A lone phenylalanine stands among lysines and arginines on the helical face of the target, a plasmid stabilization system protein. An antibody Fv was altered against this site in steps, each compared with the best design so far, the incumbent. The structures, and every verdict on whether binding rose, fell or held, came from computation rather than measurement.

Target: MYHVLISKKAKKFLKNLDFKRRARVLKVLETLEENPIPFRLYDMKKLEGMENAYRIRIGKLRITYELHLNDFLIKVRYIGPREGAYK

Starting Fv: VH: QVQLVQSGAEVKKPGASVKLSCKASGFTSNLLEFSWVRQAPGQGLEWMGEIHQLLGSTNYAQKFQGRVTITADTSTSTAYMELSSLRSEDTAVYYCARPVIYQPRGRGPLHIPIAESWGQGTLVTVSS VL: DIQMTQSPSSLSASVGDKVTITCHASQGISSYLAWYQQKPGKAPKPLIYAASNLLSGVPSRFSGGGSGADYTLTISSLQPEDFATYYCQQVYTDRATFGQGTKVEIK

The two are predicted to dock like this:
Amino acid sequence: MYHVLISKKAKKFLKNLDFKRRARVLKVLETLEENPIPFRLYDMKKLEGMENAYRIRIGKLRITYELHLNDFLIKVRYIGPREGAYK
Amino acid sequence: QVQLVQSGAEVKKPGASVKLSCKASGFTSNLLEFSWVRQAPGQGLEWMGEIHQLLGSTNYAQKFQGRVTITADTSTSTAYMELSSLRSEDTAVYYCARPVIYQPRGRGPLHIPIAESWGQGTLVTVSS
Amino acid sequence: DIQMTQSPSSLSASVGDKVTITCHASQGISSYLAWYQQKPGKAPKPLIYAASNLLSGVPSRFSGGGSGADYTLTISSLQPEDFATYYCQQVYTDRATFGQGTKVEIK
């Protein structure tokens, strides 16, 4: 139902990620298409100070995305280690 | 569940190229991979390659490197496979498939792509 | 690419027989293995993922096992609808490969 868009930086990170960790991230993105706030499935939180922005933790990796309900869009802004989130 | 509809059978001469299509319907995700698998008459399945729509990247089996080109059009949910310099041993049924990522018991680190949906197959015959 | 070798290439069996098919990978694949069933004139269908997990709707007479480089598919009591060709596939790398197939025929 929702379409996932990915930033240039997050796309580059995914391309360079090993196959197995990439599969884990892609599974999360698949889940977001039907369940945009999968709080019962993943360790996640809403980011304060930003409208409809969320962070999901996958091991040492973080996925940060914006949910645009009216456009049925999910904009993935960051995929990477904790230190790099929102630089 | 996604349905995959492939283009019709082709007859080609040696040295020609063929371009096959595979349209996904019922589920229009830009995350979906397309993979291509062929099967010569009386022979086994042979994985040819894949395209990842989100990343815009391809992976090809070593055997087909340089002869196969896999592309996709996200706006039409259609993948294409072009095989060049055709020879008689390229006579086969060509399938497209879409993997889905499975996680045993819904948790843990193991994530396995499984070709859940397959097209009906397209026969390509290469003869003089 | 990882080479997958199935054994046997074909077998003849009767309804009710126990059938075991093996799959050997040219390196360890850490249970990144799937099994597919294909009937004549049809596309393959997945049976098992991650070496031992049945997909939904697959009868419980099918089971998978193994680890490392060596895996098995077992049909505990062969039924008429199980006469087909079976393929293993590794998905340990982004260049998947199939085994050559095992044809299970009626005796």
């Amino acid at each position: 139902m929702y379409h996932v868009l990915i930033s240039k930086k997050a796309k580059k990170f995914l391309k360079n990620l090993d196959f197995k960790r990439r599969a884990r991230v892609l599974k999360v993105l698949e889940t977001l298409e039907e369940n945009p706030i999968p709080f019962r499935l993943y360790d996640m939180k809403k980011l304060e100070g930003m409208e409809n922005a969320y962070r999901i933790r996958i091991g040492k990796l973080r996925i940060t995305y914006e949910l645009h309900l009216n456009d049925f869009l999910i904009k993935v802004r960051y995929i990477g280690p904790r230190e790099g989130a929102y630089k | 569940q996604v349905q995959l509809v492939q283009s019709g059978a082709e007859v080609k001469k040696p040295g020609a190229s063929v371009k096959l299509s595979c349209k996904a319907s019922g589920f229009t995700s830009n995350l979906l991979e397309f993979s291509w698998v062929r099967q010569a008459p009386g022979q086994g399945l042979e994985w040819m390659g894949e395209i990842h729509q989100l990343l815009g990247s391809t992976n090809y089996a070593q055997k087909f490197q340089g002869r196969v080109t896999i592309t996709a059009d996200t706006s039409t949910s259609t993948a294409y496979m072009e095989l060049s310099s055709l020879r008689s041993e390229d006579t086969a049924v060509y399938y497209c498939a879409r993997p889905v990522i499975y996680q045993p018991r819904g948790r843990g680190p193991l994530h396995i792509p499984i070709a859940e949906s397959w097209g009906q197959g397209t026969l390509v015959t290469v003869s003089s | 690419d990882i080479q997958m070798t199935q054994s046997p290439s074909s077998l003849s069996a009767s309804v009710g027989d126990k059938v075991t098919i093996t799959c050997h990978a040219s390196q360890g694949i850490s249970s990144y293995l799937a099994w597919y069933q294909q009937k004549p004139g049809k596309a393959p269908k997945p049976l098992i993922y991650a070496a031992s997990n049945l997909l939904s709707g697959v009868p419980s007479r099918f089971s998978g096992g193994g680890s490392g480089a060596d895996y098995t598919l077992t049909i505990s009591s062969l039924q008429p609808e199980d006469f087909a060709t079976y393929y293993c596939q590794q998905v340990y790398t982004d260049r998947a490969t199939f085994g050559q197939g095992t044809k299970v025929e009626i005796k």

Antibody residues are marked HC (heavy chain) or LC (light chain) and numbered sequentially along each; unmarked residues are the target's.

## Step 1

HC L54P/I101V/P113Q altered the residues lying against Ile6, the Ala23/Leu26/Lys27 patch and Phe19, respectively. The binder was now predicted to engage the target far less readily. No reliable pose emerged, perhaps because three nonpolar contacts were disturbed together.

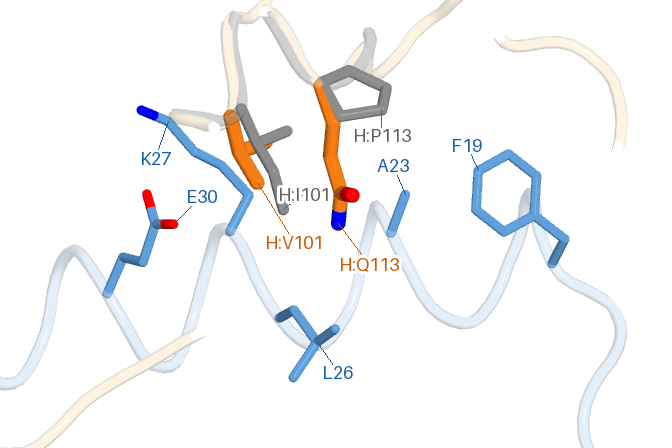
HC I101V/P113Q overlaid on the earlier pose near Phe19, Ala23, Leu26, Lys27 and Glu30, with old side chains gray, new ones orange and target residues blue. Each close-up shows one of several predicted models, with close polar atoms joined by dashes; the text goes by what most predictions agree on, which may be fewer bonds.

## Step 2

HC G56D/E116D swapped residues in CDR-H2 and CDR-H3 that had no lasting target contact. Predicted recognition was better, and this variant became the incumbent. HC Asp56 grazed Lys11 and Lys15, while HC Asp116 stayed clear. An acid near two lysines plausibly helped, though neither swap was tested alone.

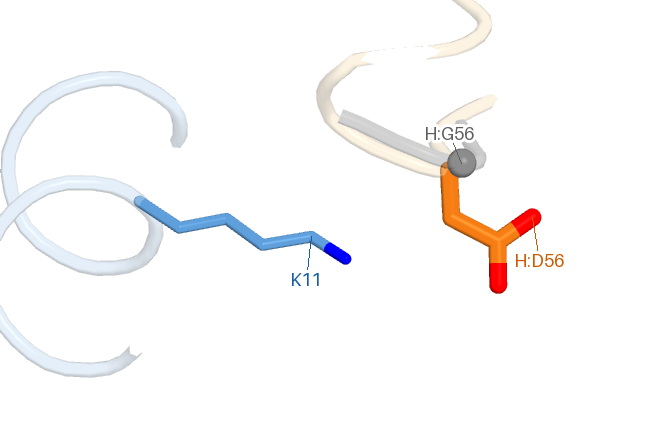
HC G56D beside Lys11.

## Step 3

LC Y32W enlarged a CDR-L1 ring that rested on Lys20. The binder was expected to hold the target less tightly. The tryptophan reached Phe19 as well as Lys20, but the backbone hydrogen bond from LC Tyr92 to Lys20 disappeared. The bulkier ring may have unsettled its surroundings.

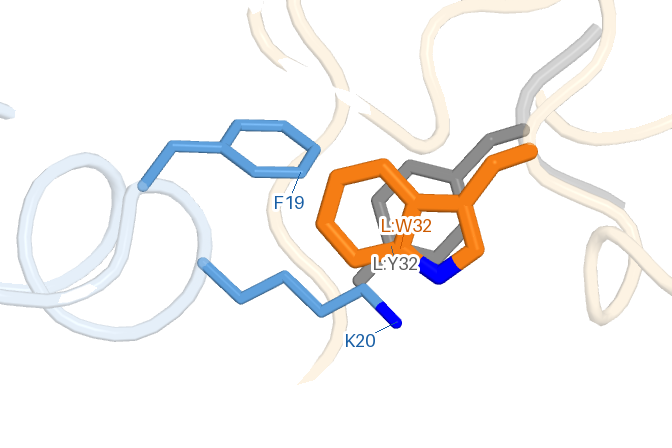
LC Y32W with Phe19 and Lys20.

## Step 4

HC S29D with LC Y32E replaced a hydrogen-bond partner of Glu33 and the ring on Lys20. The predicted complex was far looser, and its geometry uncertain. Aspartate could have repelled Glu33, while glutamate gave up aromatic packing.

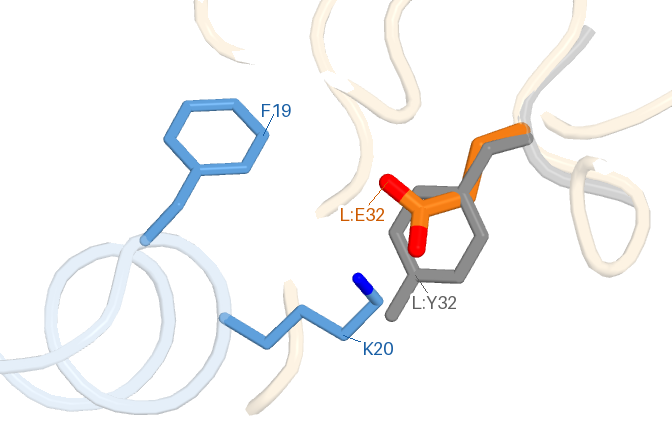
LC Y32E overlaid on the earlier pose near Phe19 and Lys20.

## Step 5

HC L31E with LC Y92W changed a leucine nestled against Leu29, Glu30 and Glu33, and a tyrosine on Lys20. The binder was predicted to bind far less readily and found no dependable pose. Placing an acid between two target glutamates was one likely cost.

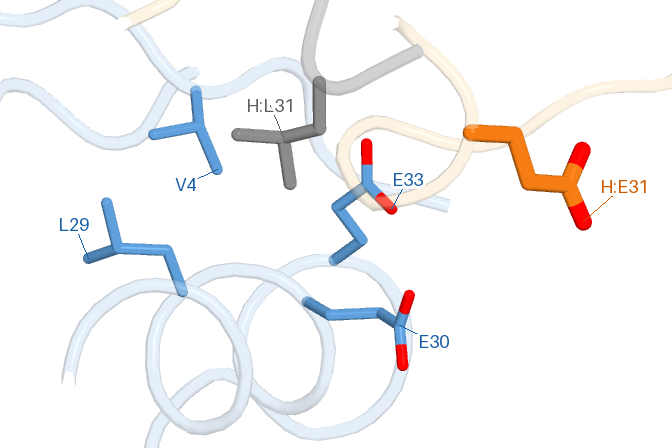
HC L31E overlaid on the earlier pose near Val4, Leu29, Glu30 and Glu33.

## Step 6

HC H111W with LC T93W/D94K replaced a histidine against Ala23, Arg24 and Lys27, and two residues bordering Phe19. Computed recognition was much poorer, with no trustworthy pose. Two tryptophans may have crowded the interface, and the lysine brought positive charge toward an already basic helix.

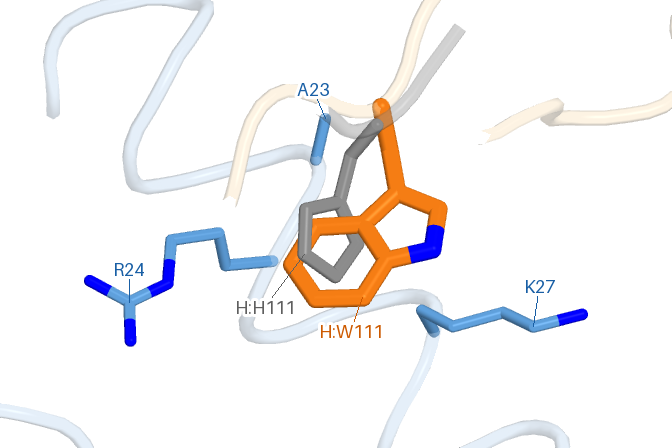
HC H111W with Ala23, Arg24 and Lys27.

## Step 7

HC L54I with LC Y92M changed residues touching Ile6 and Lys20. The binder was expected to hold about as tightly as the incumbent, which stayed. Isoleucine still covered Ile6, but methionine left Lys20 and merely brushed Phe19. LC Asp94 traded Phe19 for a salt bridge to Arg22, and HC Asp56 paired with Lys11, possibly offsetting the losses.

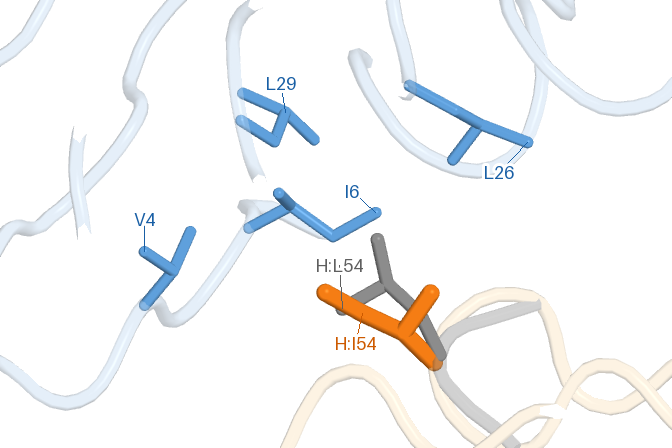
HC L54I among Val4, Ile6, Leu26 and Leu29.

## Step 8

HC S57L/V100R with LC A96P changed three residues, of which only HC Val100 touched the target, lightly, at Glu30. The modelled complex was tighter, and all three swaps were carried forward. HC Leu57 lay against Arg22, HC Arg100 formed a salt bridge with Glu30, and LC Pro96 made no steady contact. Added packing and charge pairing could each have contributed.

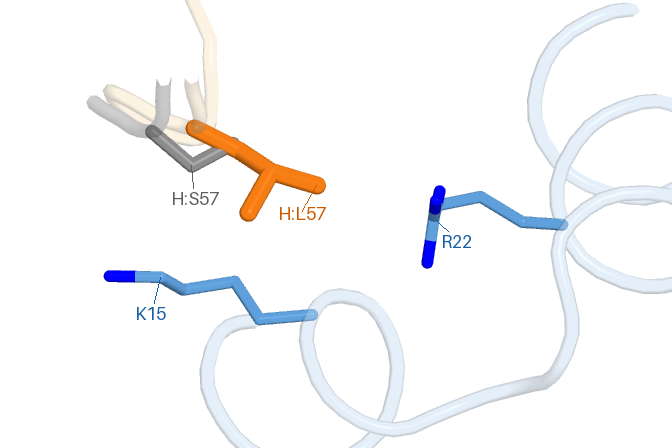
HC S57L with Lys15 and Arg22.

## Step 9

HC S29K with LC T93V/D94L swapped the serine bonded to Glu33 and the two residues beside Phe19. The binder was predicted to bind far less readily. The Phe19 contacts persisted, but the lysine found no partner, despite its complementary charge. HC Phe27, HC Leu55 and HC Leu57 lost packing on Met1, Lys15 and Arg22, respectively, suggesting a wider shift.

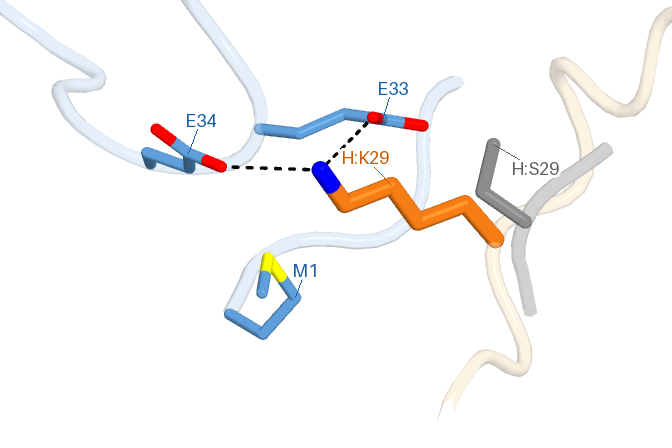
HC S29K near Met1, Glu33 and Glu34.

## Step 10

HC N30L with LC Y32V/T93N replaced an asparagine hydrogen-bonded to His3 and the Val4 backbone, the ring on Lys20, and a threonine grazing Phe19. Predicted recognition was much poorer. Leucine only skimmed the target, valine fell short of Lys20, and asparagine still grazed Phe19. HC Leu57 left Arg22, and LC Tyr92 lost its Lys20 hydrogen bond. Both edges of the interface had apparently loosened.

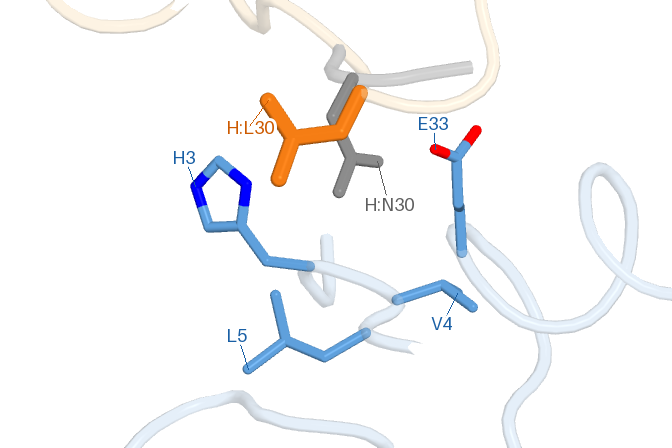
HC N30L with His3, Val4, Leu5 and Glu33.

## Step 11

HC L55A/R100Y changed the leucine on Leu14 and Lys15 and the arginine paired with Glu30. The binder was expected to hold far less tightly, and could not be placed with confidence. Alanine presumably left a gap, while tyrosine could not supply the charge.

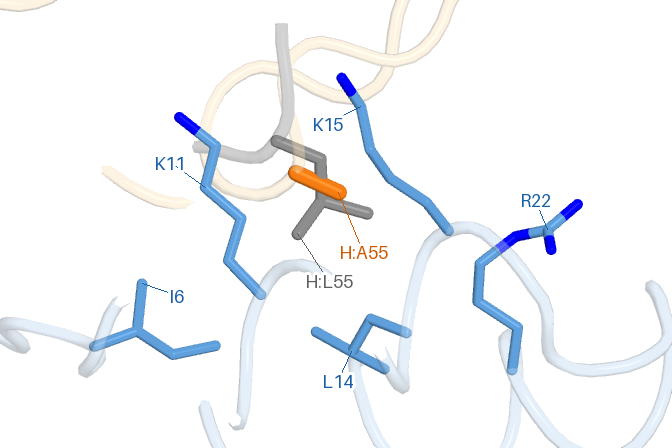
HC L55A near Ile6, Lys11, Leu14, Lys15 and Arg22.

## Step 12

HC L55V with LC Y32W/T93F revisited residues at Leu14/Lys15, Lys20 and Phe19. The predicted complex was looser. All three kept those contacts and HC Asp56 gained bonds to Lys11 and Lys15, but HC Leu57 slipped off Arg22. The tryptophan, unfavorable alone in step 3, may have been enough to explain the decline.

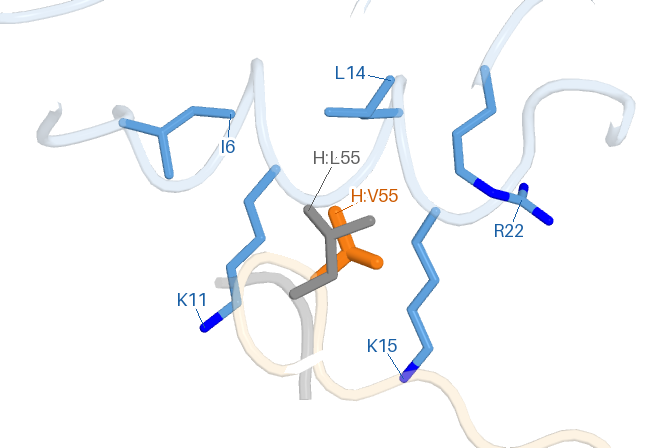
HC L55V near Ile6, Lys11, Leu14, Lys15 and Arg22.

## Step 13

HC E33I replaced a CDR-H1 glutamate that only brushed Leu26. The binder was now predicted to bind more readily and became the incumbent. The isoleucine made no steady target contact, although HC Leu55 gained packing on Lys11. The contacts offered little explanation; removing a charge near a nonpolar patch may have helped indirectly.

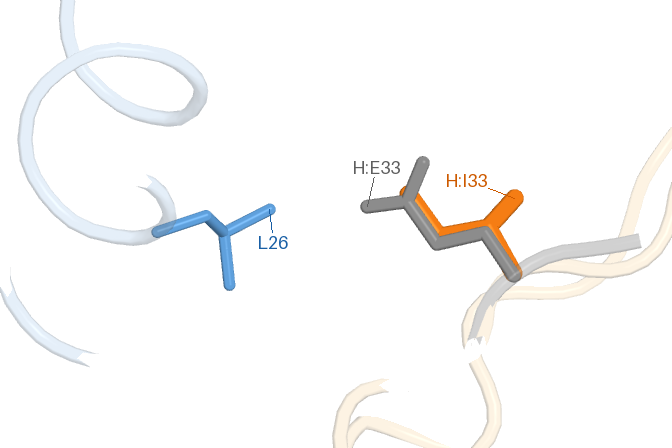
HC E33I near Leu26.

## Step 14

HC H111S with LC Y92E/T93Q changed the residues at Ala23/Arg24/Lys27, Lys20 and Phe19. Computed recognition was essentially intact, and the incumbent stayed. Serine lost Lys27, glutamate formed a salt bridge with Lys20, and glutamine still grazed Phe19. HC Pro109 met Arg24 and LC Asp94 paired with Arg22, but HC Arg100 approached the like-charged Lys27. Gains and losses seemingly balanced.

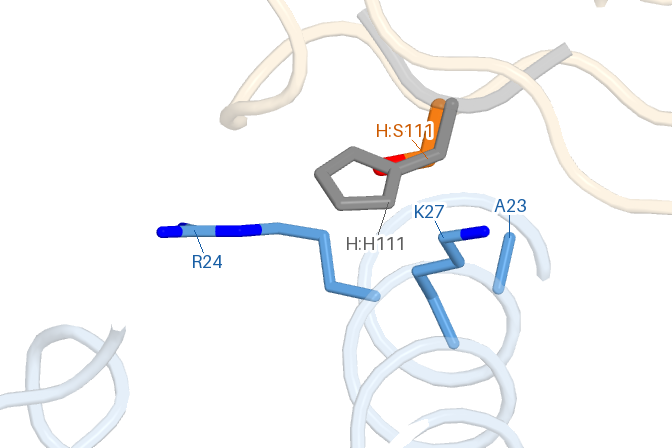
HC H111S with Ala23, Arg24 and Lys27.

## Step 15

HC S29Y enlarged the serine bonded to Glu33. The binder was expected to hold less tightly. Tyrosine made no lasting contact, HC Leu31 and HC Arg100 both lost Glu30, and HC Leu55 left Lys11. This single swap suggested that the small hydroxyl helped seat the neighboring loops.

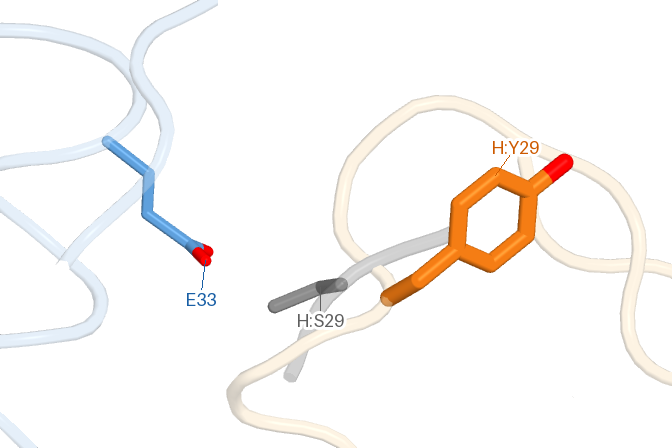
HC S29Y near Glu33.

## Step 16

HC D56M/L57D with LC Y32F changed the acid near Lys11 and Lys15, the leucine on Lys15 and Arg22, and the ring on Lys20. The modelled complex was looser. HC Asp57 paired with Arg22 and phenylalanine kept Lys20, but methionine made no steady contact and HC Ile101 lost Leu26. The salt bridge apparently did not repay the lost packing.

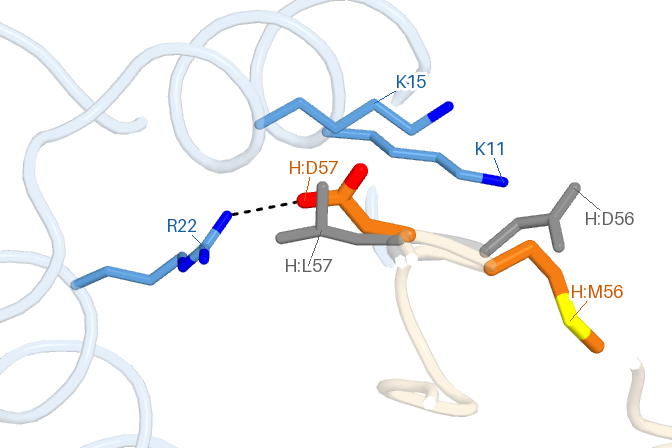
HC D56M/L57D with Lys11, Lys15 and Arg22.

## Step 17

HC L54R with LC Y32V/V91D replaced residues on Ile6, on Lys20 and just touching Phe19. The binder was predicted to bind far less readily, with no credible pose. Two charges aimed at nonpolar surfaces, together with the missing ring, were plausible causes.

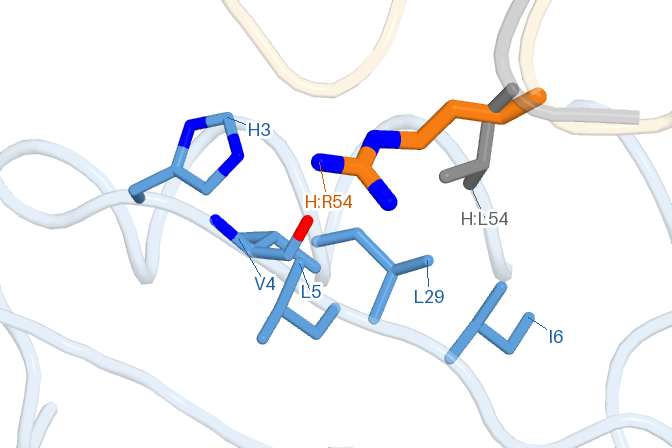
HC L54R overlaid on the earlier pose near His3, Val4, Leu5, Ile6 and Leu29.

## Step 18

HC L55R/R100N/I101V changed the leucine on Lys11, Leu14 and Lys15, the partner of Glu30, and the isoleucine on Ala23, Leu26 and Lys27. Predicted recognition was much poorer, and the pose unresolved. Arginine between lysines probably met repulsion, while the other swaps removed charge and bulk.

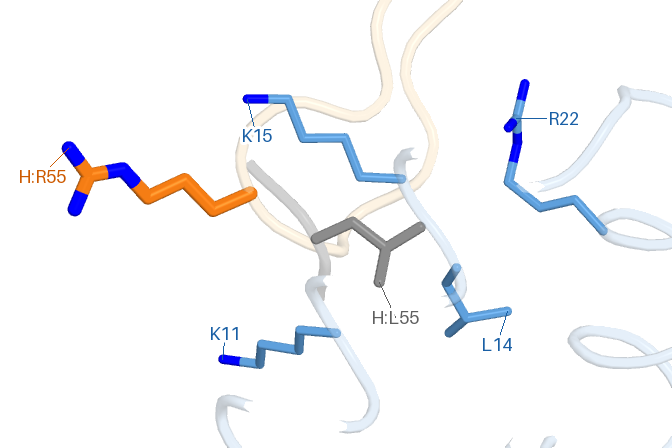
HC L55R with Lys11, Leu14, Lys15 and Arg22.

## What the predictions favor

The best design came from step 13 and carried HC E33I/G56D/S57L/V100R/E116D with LC A96P. Its interface was modelled with confidence, and its predicted binding far exceeded that of the start.

Final Fv: VH: QVQLVQSGAEVKKPGASVKLSCKASGFTSNLLIFSWVRQAPGQGLEWMGEIHQLLDLTNYAQKFQGRVTITADTSTSTAYMELSSLRSEDTAVYYCARPRIYQPRGRGPLHIPIADSWGQGTLVTVSS VL: DIQMTQSPSSLSASVGDKVTITCHASQGISSYLAWYQQKPGKAPKPLIYAASNLLSGVPSRFSGGGSGADYTLTISSLQPEDFATYYCQQVYTDRPTFGQGTKVEIK

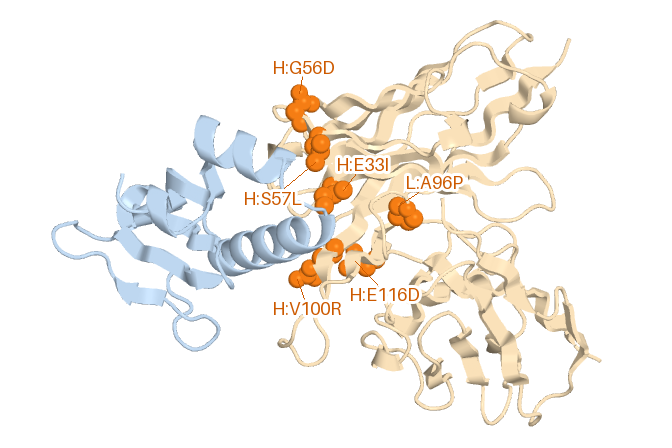
The final complex, with the target pale blue, the binder pale orange and side chains differing from the start as orange spheres.

The predictions favored aliphatic side chains across the core: HC Leu31 on Leu29, leucine or isoleucine at HC 54 on Ile6, HC Leu55 on Leu14, HC Ile101 on Leu26 and HC Leu57 along Lys15 and Arg22. Small polar residues secured one edge, HC Ser29 at Glu33 and HC Asn30 at the Val4 backbone. At the other, HC Pro113 and LC Asp94 flanked Phe19, and LC Tyr32 lay on Lys20.

Charge suited the rim, with HC Arg100 facing Glu30 and HC Asp56 near Lys11, whereas HC 33 did better with isoleucine than with glutamate. HC 111 and LC 92 tolerated some variation. The predictions argued against tryptophan at LC 32, tyrosine at HC 29 and, on the less direct evidence of combined swaps, shrinking or charging the core residues or setting like charges face to face.